Side chains at the interface of a phosphohexomutase minibinder

The target is an alpha-D-phosphohexomutase C-terminal domain-containing protein from Actinomycetota, shown here as what may be a single domain: MTGELSVKMDPSDGVLAVDRLRSSPPETIAGRVVAKVEDFKDANLLRLWLDEVGGAGVRLQVRPSGTEPKVKLYGEAVDMETDTLQSLLSALAAIL

The starting design was a helical minibinder of 79 residues: DEEVFIYLYGHLDNPVMKKFALKNGFTESEYKNALSLIEKFVMGSGTESDLKKIINFAEKFAKYNKTIKEYYEKAKKLL

The site lay largely on the target's strands, which presented F40, L45 and Y74 alongside the positively charged R47, R59, R63 and K72. It also took in helical D42 and A43 and a loop from S65 to E68. The binder met this surface with its first and third helices, the loop after its first helix and a little of its second helix. All structures here were modelled, so every effect on binding is a prediction rather than a measurement.

The first variant carried I6L, in the binder's first helix, and predicted affinity fell sharply. I6 had rested against the target's F40 and L45, with its backbone hydrogen-bonded to the target's R63. With leucine, the binder could not be placed reliably. The two side chains are equally large and similarly greasy, so this patch may depend on isoleucine's shape, which branches closer to the backbone.

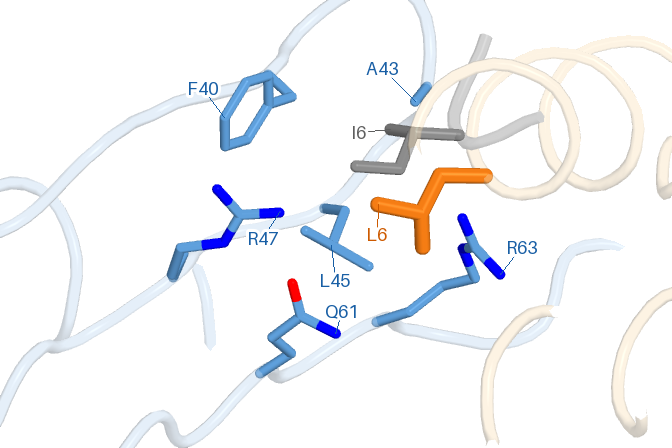
I6L near the target's F40, L45 and R63, with the old side chain gray, the new one orange and target residues blue. Dashes in these pictures mark polar contacts in a single prediction; the description keeps to bonds found in a majority of the models.

E39L, in the third helix, came out behind the starting design in the prediction. The glutamate had formed a salt bridge with the target's K72, and both hydrogen-bonded to and packed against the target's Y74. Leucine kept only the packing. It removed a like-charge pairing with the target's E4, and the binder's D13 gained a salt bridge to the target's R63, but these apparently did not make up for the lost polar bonds.

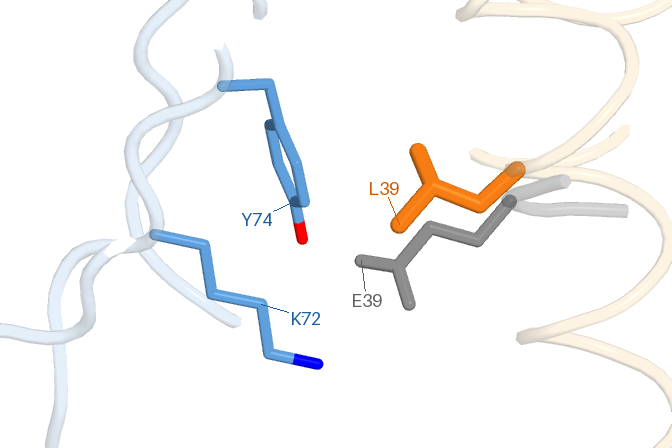
E39L beside the target's K72 and Y74.

With K18L, in the second helix, predicted affinity rose, making this the best design so far. Lysine had leaned on the target's T67, whereas leucine made no lasting contact. Elsewhere, the target's R63 gave up its hydrogen bond to the binder's I6 backbone and paired with the binder's D13. That swap had also accompanied E39L, so it cannot explain the gain by itself. Leucine may have steadied the helix, or removed an unhelpful positive charge near a basic surface. L18 was carried forward.

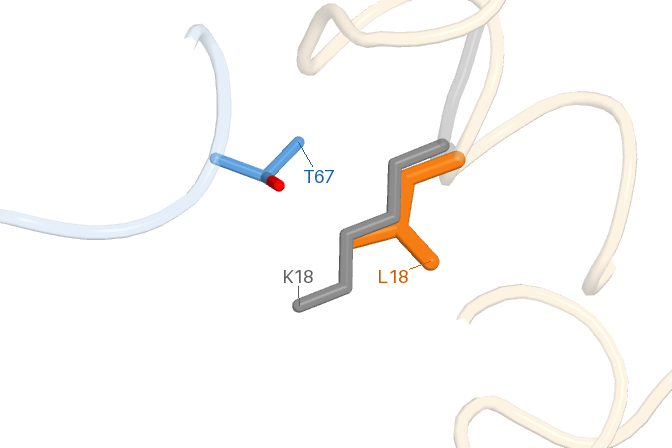
K18L next to the target's T67.

P15K, also in the second helix, weakened the modelled interaction. Proline and lysine both merely grazed the target's G66 and T67. The differences lay elsewhere: the I6 backbone bond returned, while the binder's D13 lost its bridge to the target's R63 and the binder's Y31 came off the target's T67. Any cost was probably indirect.

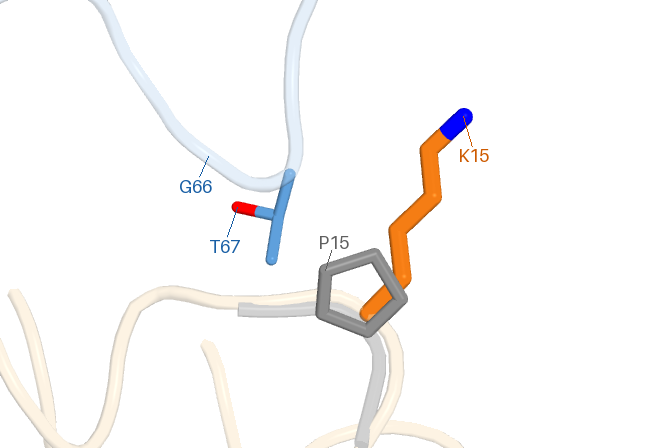
P15K near the target's G66 and T67.

P15I left predicted affinity about the same. Isoleucine brushed the same two target residues as lightly as proline had, so the extra hydrophobic surface seemingly found little to cover. Proline stayed.

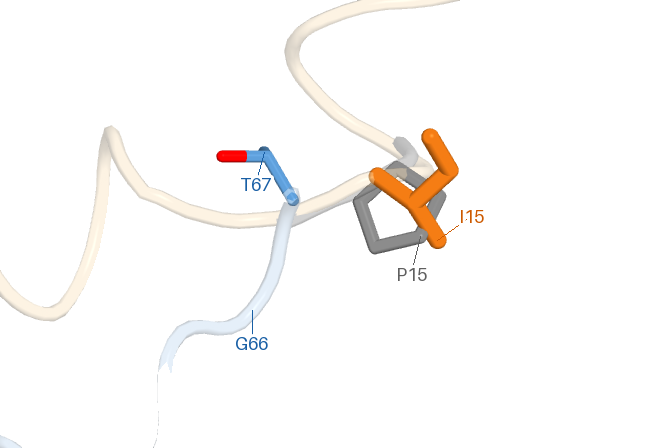
P15I near the target's G66 and T67.

The predicted effect of G10T, in the first helix, was negative. Glycine had scarcely reached the target's A43 and R63, while threonine packed on A43 and hydrogen-bonded to its backbone. The binder's D13 also gained contacts with the target's loop, though the binder's Y31 lost its own. The added contacts do not explain the decline; possibly a branched side chain sat poorly where the helix ran close to the target.

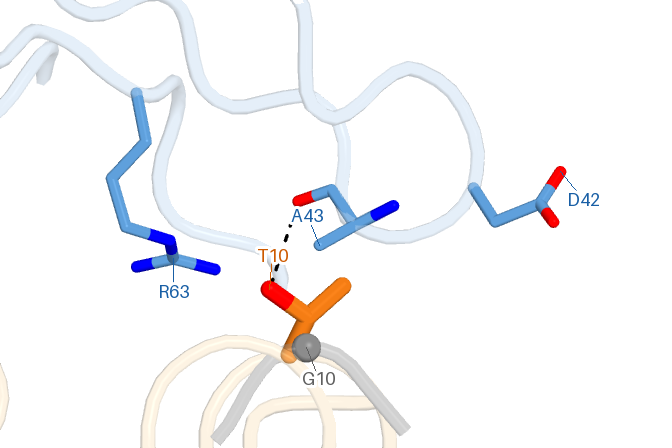
G10T among the target's D42, A43 and R63.

Y7I, in the same helix, was expected to reduce affinity. The tyrosine had lain across the target's F40, D42 and A43, but isoleucine only just reached A43. The binder's H11 picked up a contact with the target's D42, evidently too little to replace a broad aromatic ring.

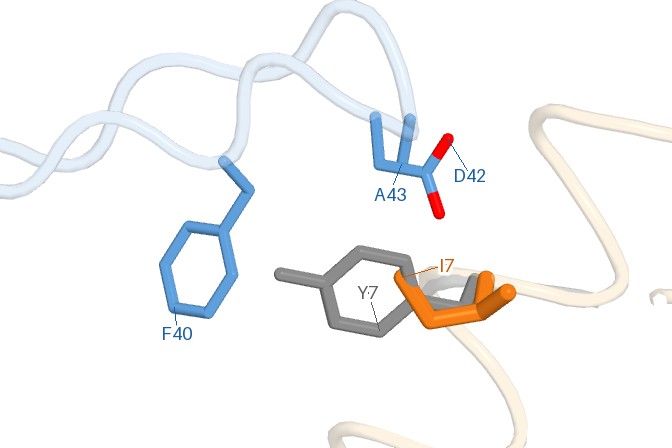
Y7I with the target's F40, D42 and A43.

For E39A, predicted affinity fell. Alanine still touched the target's Y74 but could neither hydrogen-bond to it nor pair with the target's K72. The binder's Y9 gained contacts with Y74 as the binder's V42 lost one, and the binder's K32 reached the target's E68. As with leucine, the missing carboxylate was the likely problem.

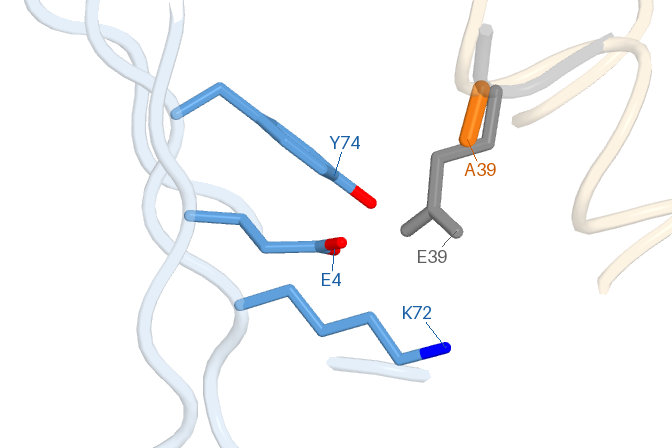
E39A near the target's E4, K72 and Y74.

E39Q also came out behind in the prediction. Glutamine has nearly the shape of glutamate without the charge, yet it too kept only the packing on the target's Y74. The binder's K32 gained a salt bridge to the target's E68, while the binder's D13 lost its bridge to R63 and part of its hold on the target's loop. This close substitution suggested that the charge itself mattered at position 39.

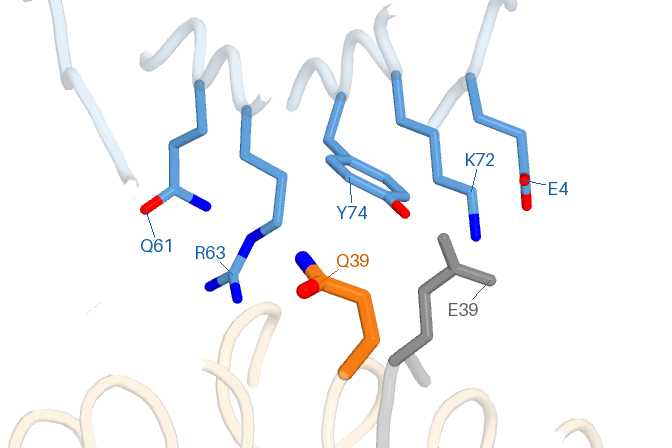
E39Q among the target's E4, Q61, R63, K72 and Y74.

The modelled interaction got weaker with M43P, in the third helix. Methionine had packed against the target's E4 and Y74, and its backbone had hydrogen-bonded to the target's R59. Proline held none of these contacts, and the binder's D13 also lost bonds to the target's R63 and T67. Proline lacks methionine's reach and tends to distort helices, and either could have contributed.

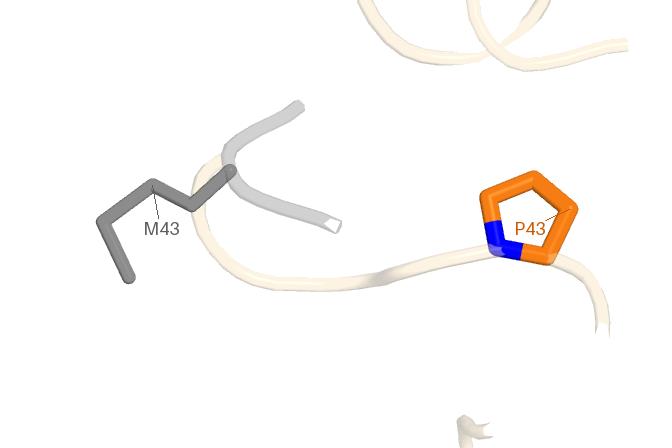
M43P, with the old binder laid onto the new pose and no target residue close enough to be drawn.

Y9L, in the first helix, raised predicted affinity by a large margin. Tyrosine had packed on the target's R63 and hydrogen-bonded to the target's K72; leucine kept just the packing. Meanwhile, the binder's D13 gained a hydrogen bond and packing with the target's S65, and the binder's L18 settled against the target's T67. Removing the bulky ring may have let the binder sit more snugly against that loop. L9 joined L18 in the best design so far.

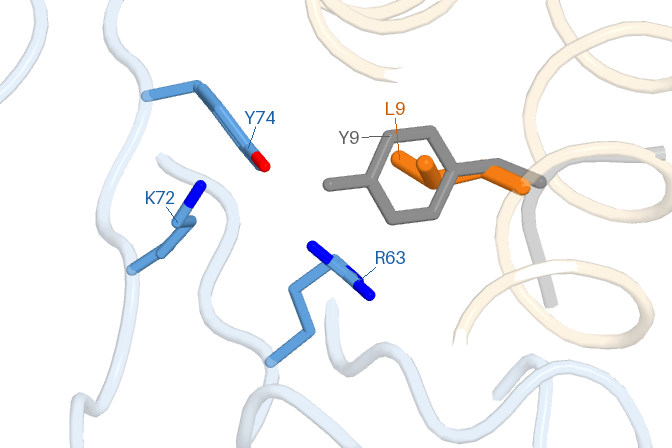
Y9L beside the target's R63, K72 and Y74.

P15K was tried again on this new background, and the predicted effect was neutral. Lysine once more only skimmed the target's G66 and T67, although the binder's E2 lost its salt bridge to the target's R59. The earlier penalty thus seemed to depend on the surrounding design. Proline was retained.

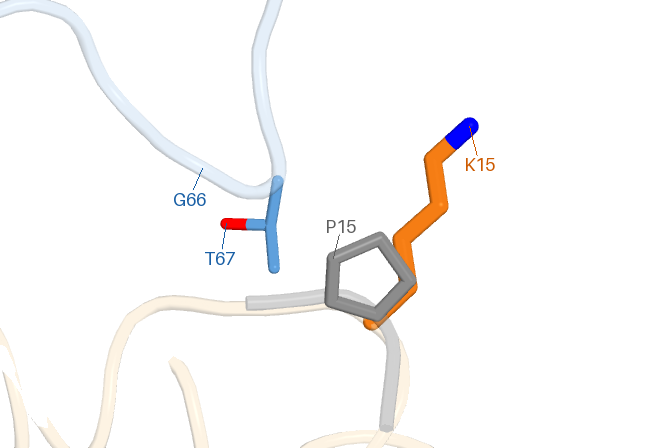
P15K on the Y9L background, near the target's G66 and T67.

E39V was expected to reduce affinity. By now the glutamate bridged to both R63 and K72 on the target, besides hydrogen-bonding to Y74. Valine preserved only the packing on Y74, and the binder's V42 lost its contact with that ring. A new hydrogen bond from the binder's H11 to the backbone of the target's D42 apparently could not offset these losses.

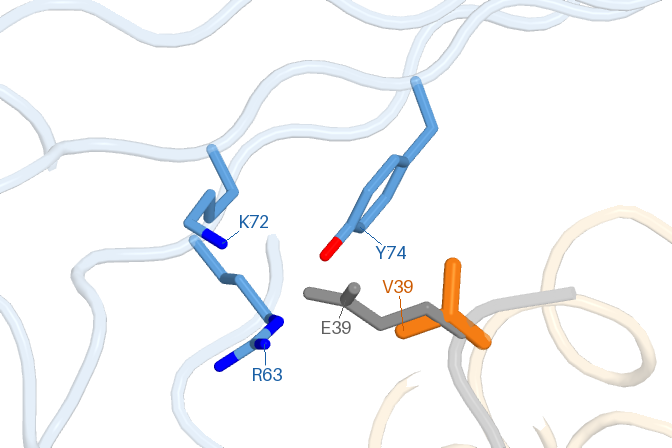
E39V with the target's R63, K72 and Y74.

L18P fell behind the best design so far in the prediction. Proline packed on the target's T67 just as leucine had, and the binder's P15 even gained a contact with the target's G66. The contacts therefore offer no explanation. Proline cannot donate a backbone hydrogen bond, so it may have disturbed the second helix.

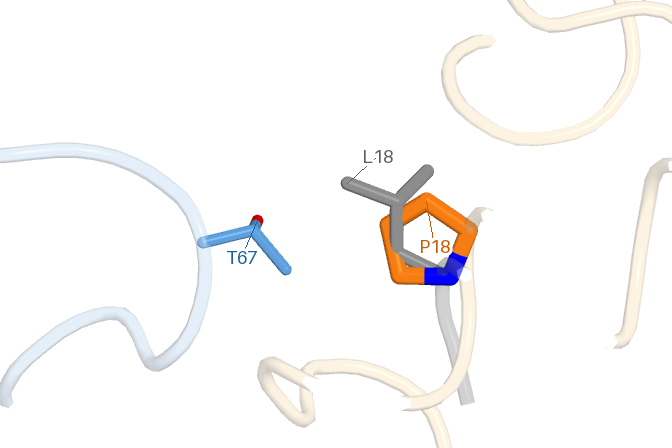
L18P next to the target's T67.

With M43F, predicted affinity dropped steeply. Methionine had stretched along the target's T2, G3, E4 and Y74 while its backbone bonded to the target's R59. Phenylalanine kept only E4 and Y74, and at the binder's other end D13 stopped packing on the target's G66. The binder's Y7 and H11 gained contacts with the target's D42, but the rigid ring seemingly could not follow the surface as a flexible chain did.

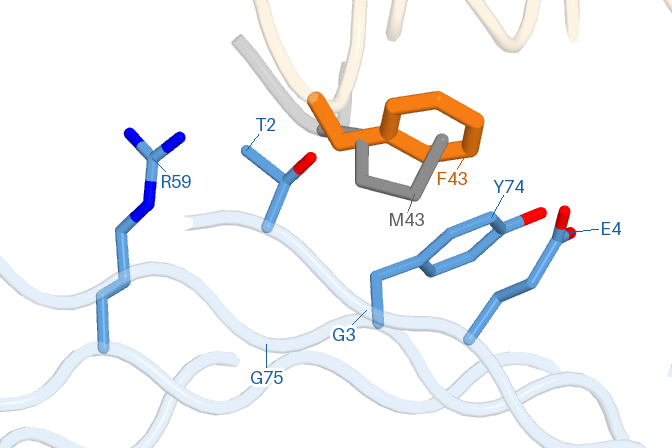
M43F near the target's T2, G3, E4, R59 and Y74.

D13Y, in the loop after the first helix, had a strongly negative predicted effect. The aspartate had paired with the target's R63, hydrogen-bonded to S65 and T67 and to the backbone of G66 and T67, and packed on S65 and G66. With tyrosine, no dependable binding arrangement emerged. A small carboxylate can accept several closely spaced hydrogen bonds, a role that a large neutral ring probably could not fill.

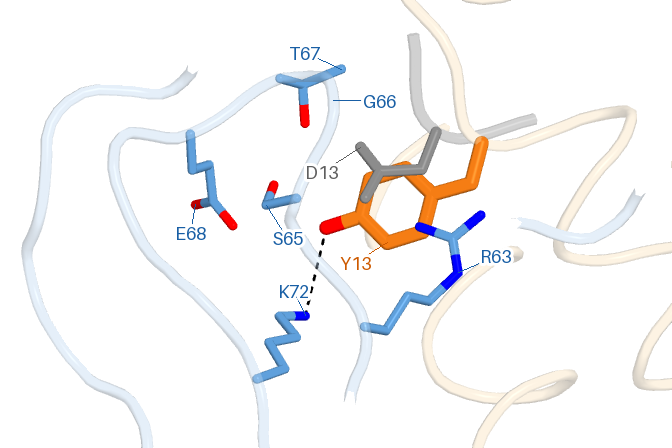
D13Y by the target's R63 and the loop from S65 to E68.

E39F made the modelled interaction much weaker. It removed the carboxylate that had engaged the target's R63, K72 and Y74, and the binder's position became too uncertain to assign new contacts. Every replacement at this position had lost the charge, and phenylalanine may have added crowding to that cost.

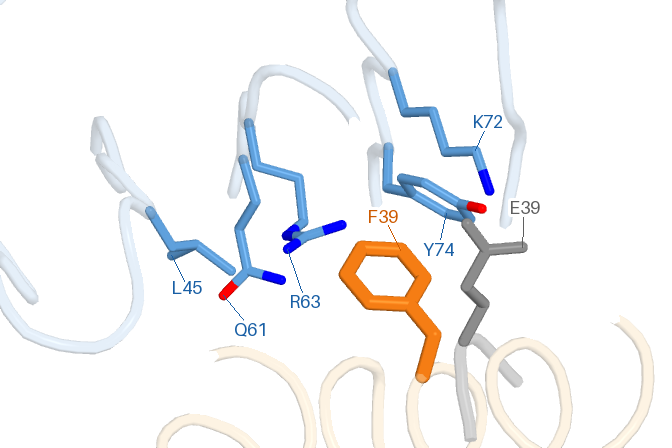
E39F among the target's Q61, R63, K72 and Y74.

L9V came out about level in the prediction. Valine packed on the target's R63 as leucine had, though the binder's D13 lost its packing on the target's G66. Position 9 thus appeared to accept either aliphatic side chain, consistent with the earlier gain having come from removing tyrosine. Leucine was kept.

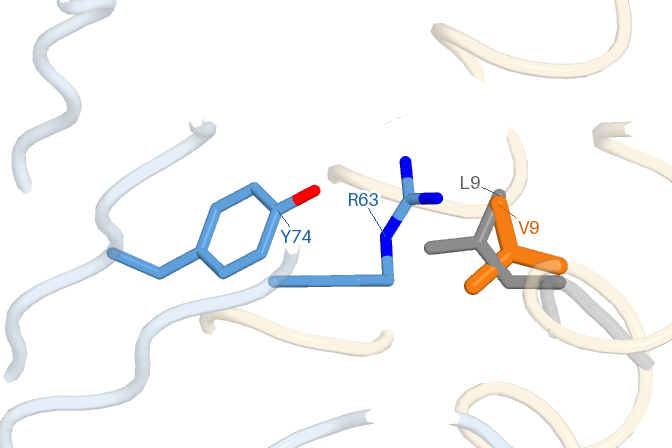
L9V beside the target's R63 and Y74.

The best design overall carried K18L and Y9L, and came out far ahead of the start in predicted affinity, with a confidently modelled interface. Its sequence was: DEEVFIYLLGHLDNPVMLKFALKNGFTESEYKNALSLIEKFVMGSGTESDLKKIINFAEKFAKYNKTIKEYYEKAKKLL

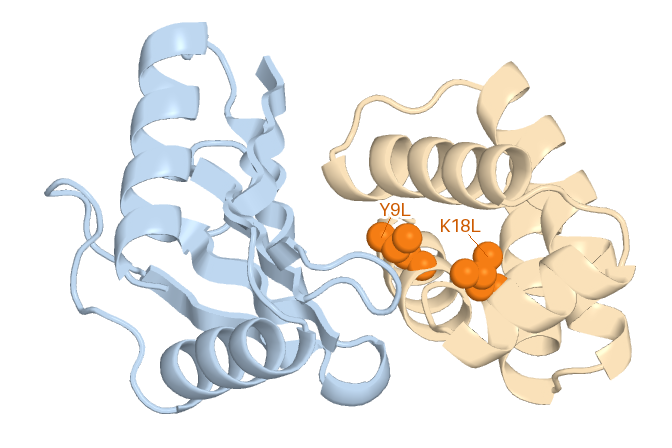
The whole final complex, with the target pale blue, the binder pale orange and the side chains that differ from the start, L9 and L18, as orange spheres.

For this target, the predictions favor a binder with two acidic anchors. Aspartate at binder position 13 tied the target's R63 to its S65–T67 loop. Glutamate at position 39 engaged the target's R63, K72 and Y74, and beat every neutral replacement tried despite lying near the target's E4. The binder's E2 added salt bridges to the target's R47 and R59, though it was never mutated.

Around these anchors, the predictions favor particular shapes: isoleucine at binder position 6 on the target's F40 and L45, tyrosine at 7 over F40 and A43, and flexible methionine at 43 along T2 to E4 and Y74. They also favor leucine or valine at 9, glycine over threonine at 10, and leucine at 18, while neither substitution at 15 offered a gain. They argue against aromatic rings at 9, 13, 39 and 43, against proline at 18 and 43, and against assuming that an extra contact, or a swap as mild as isoleucine to leucine, is safe.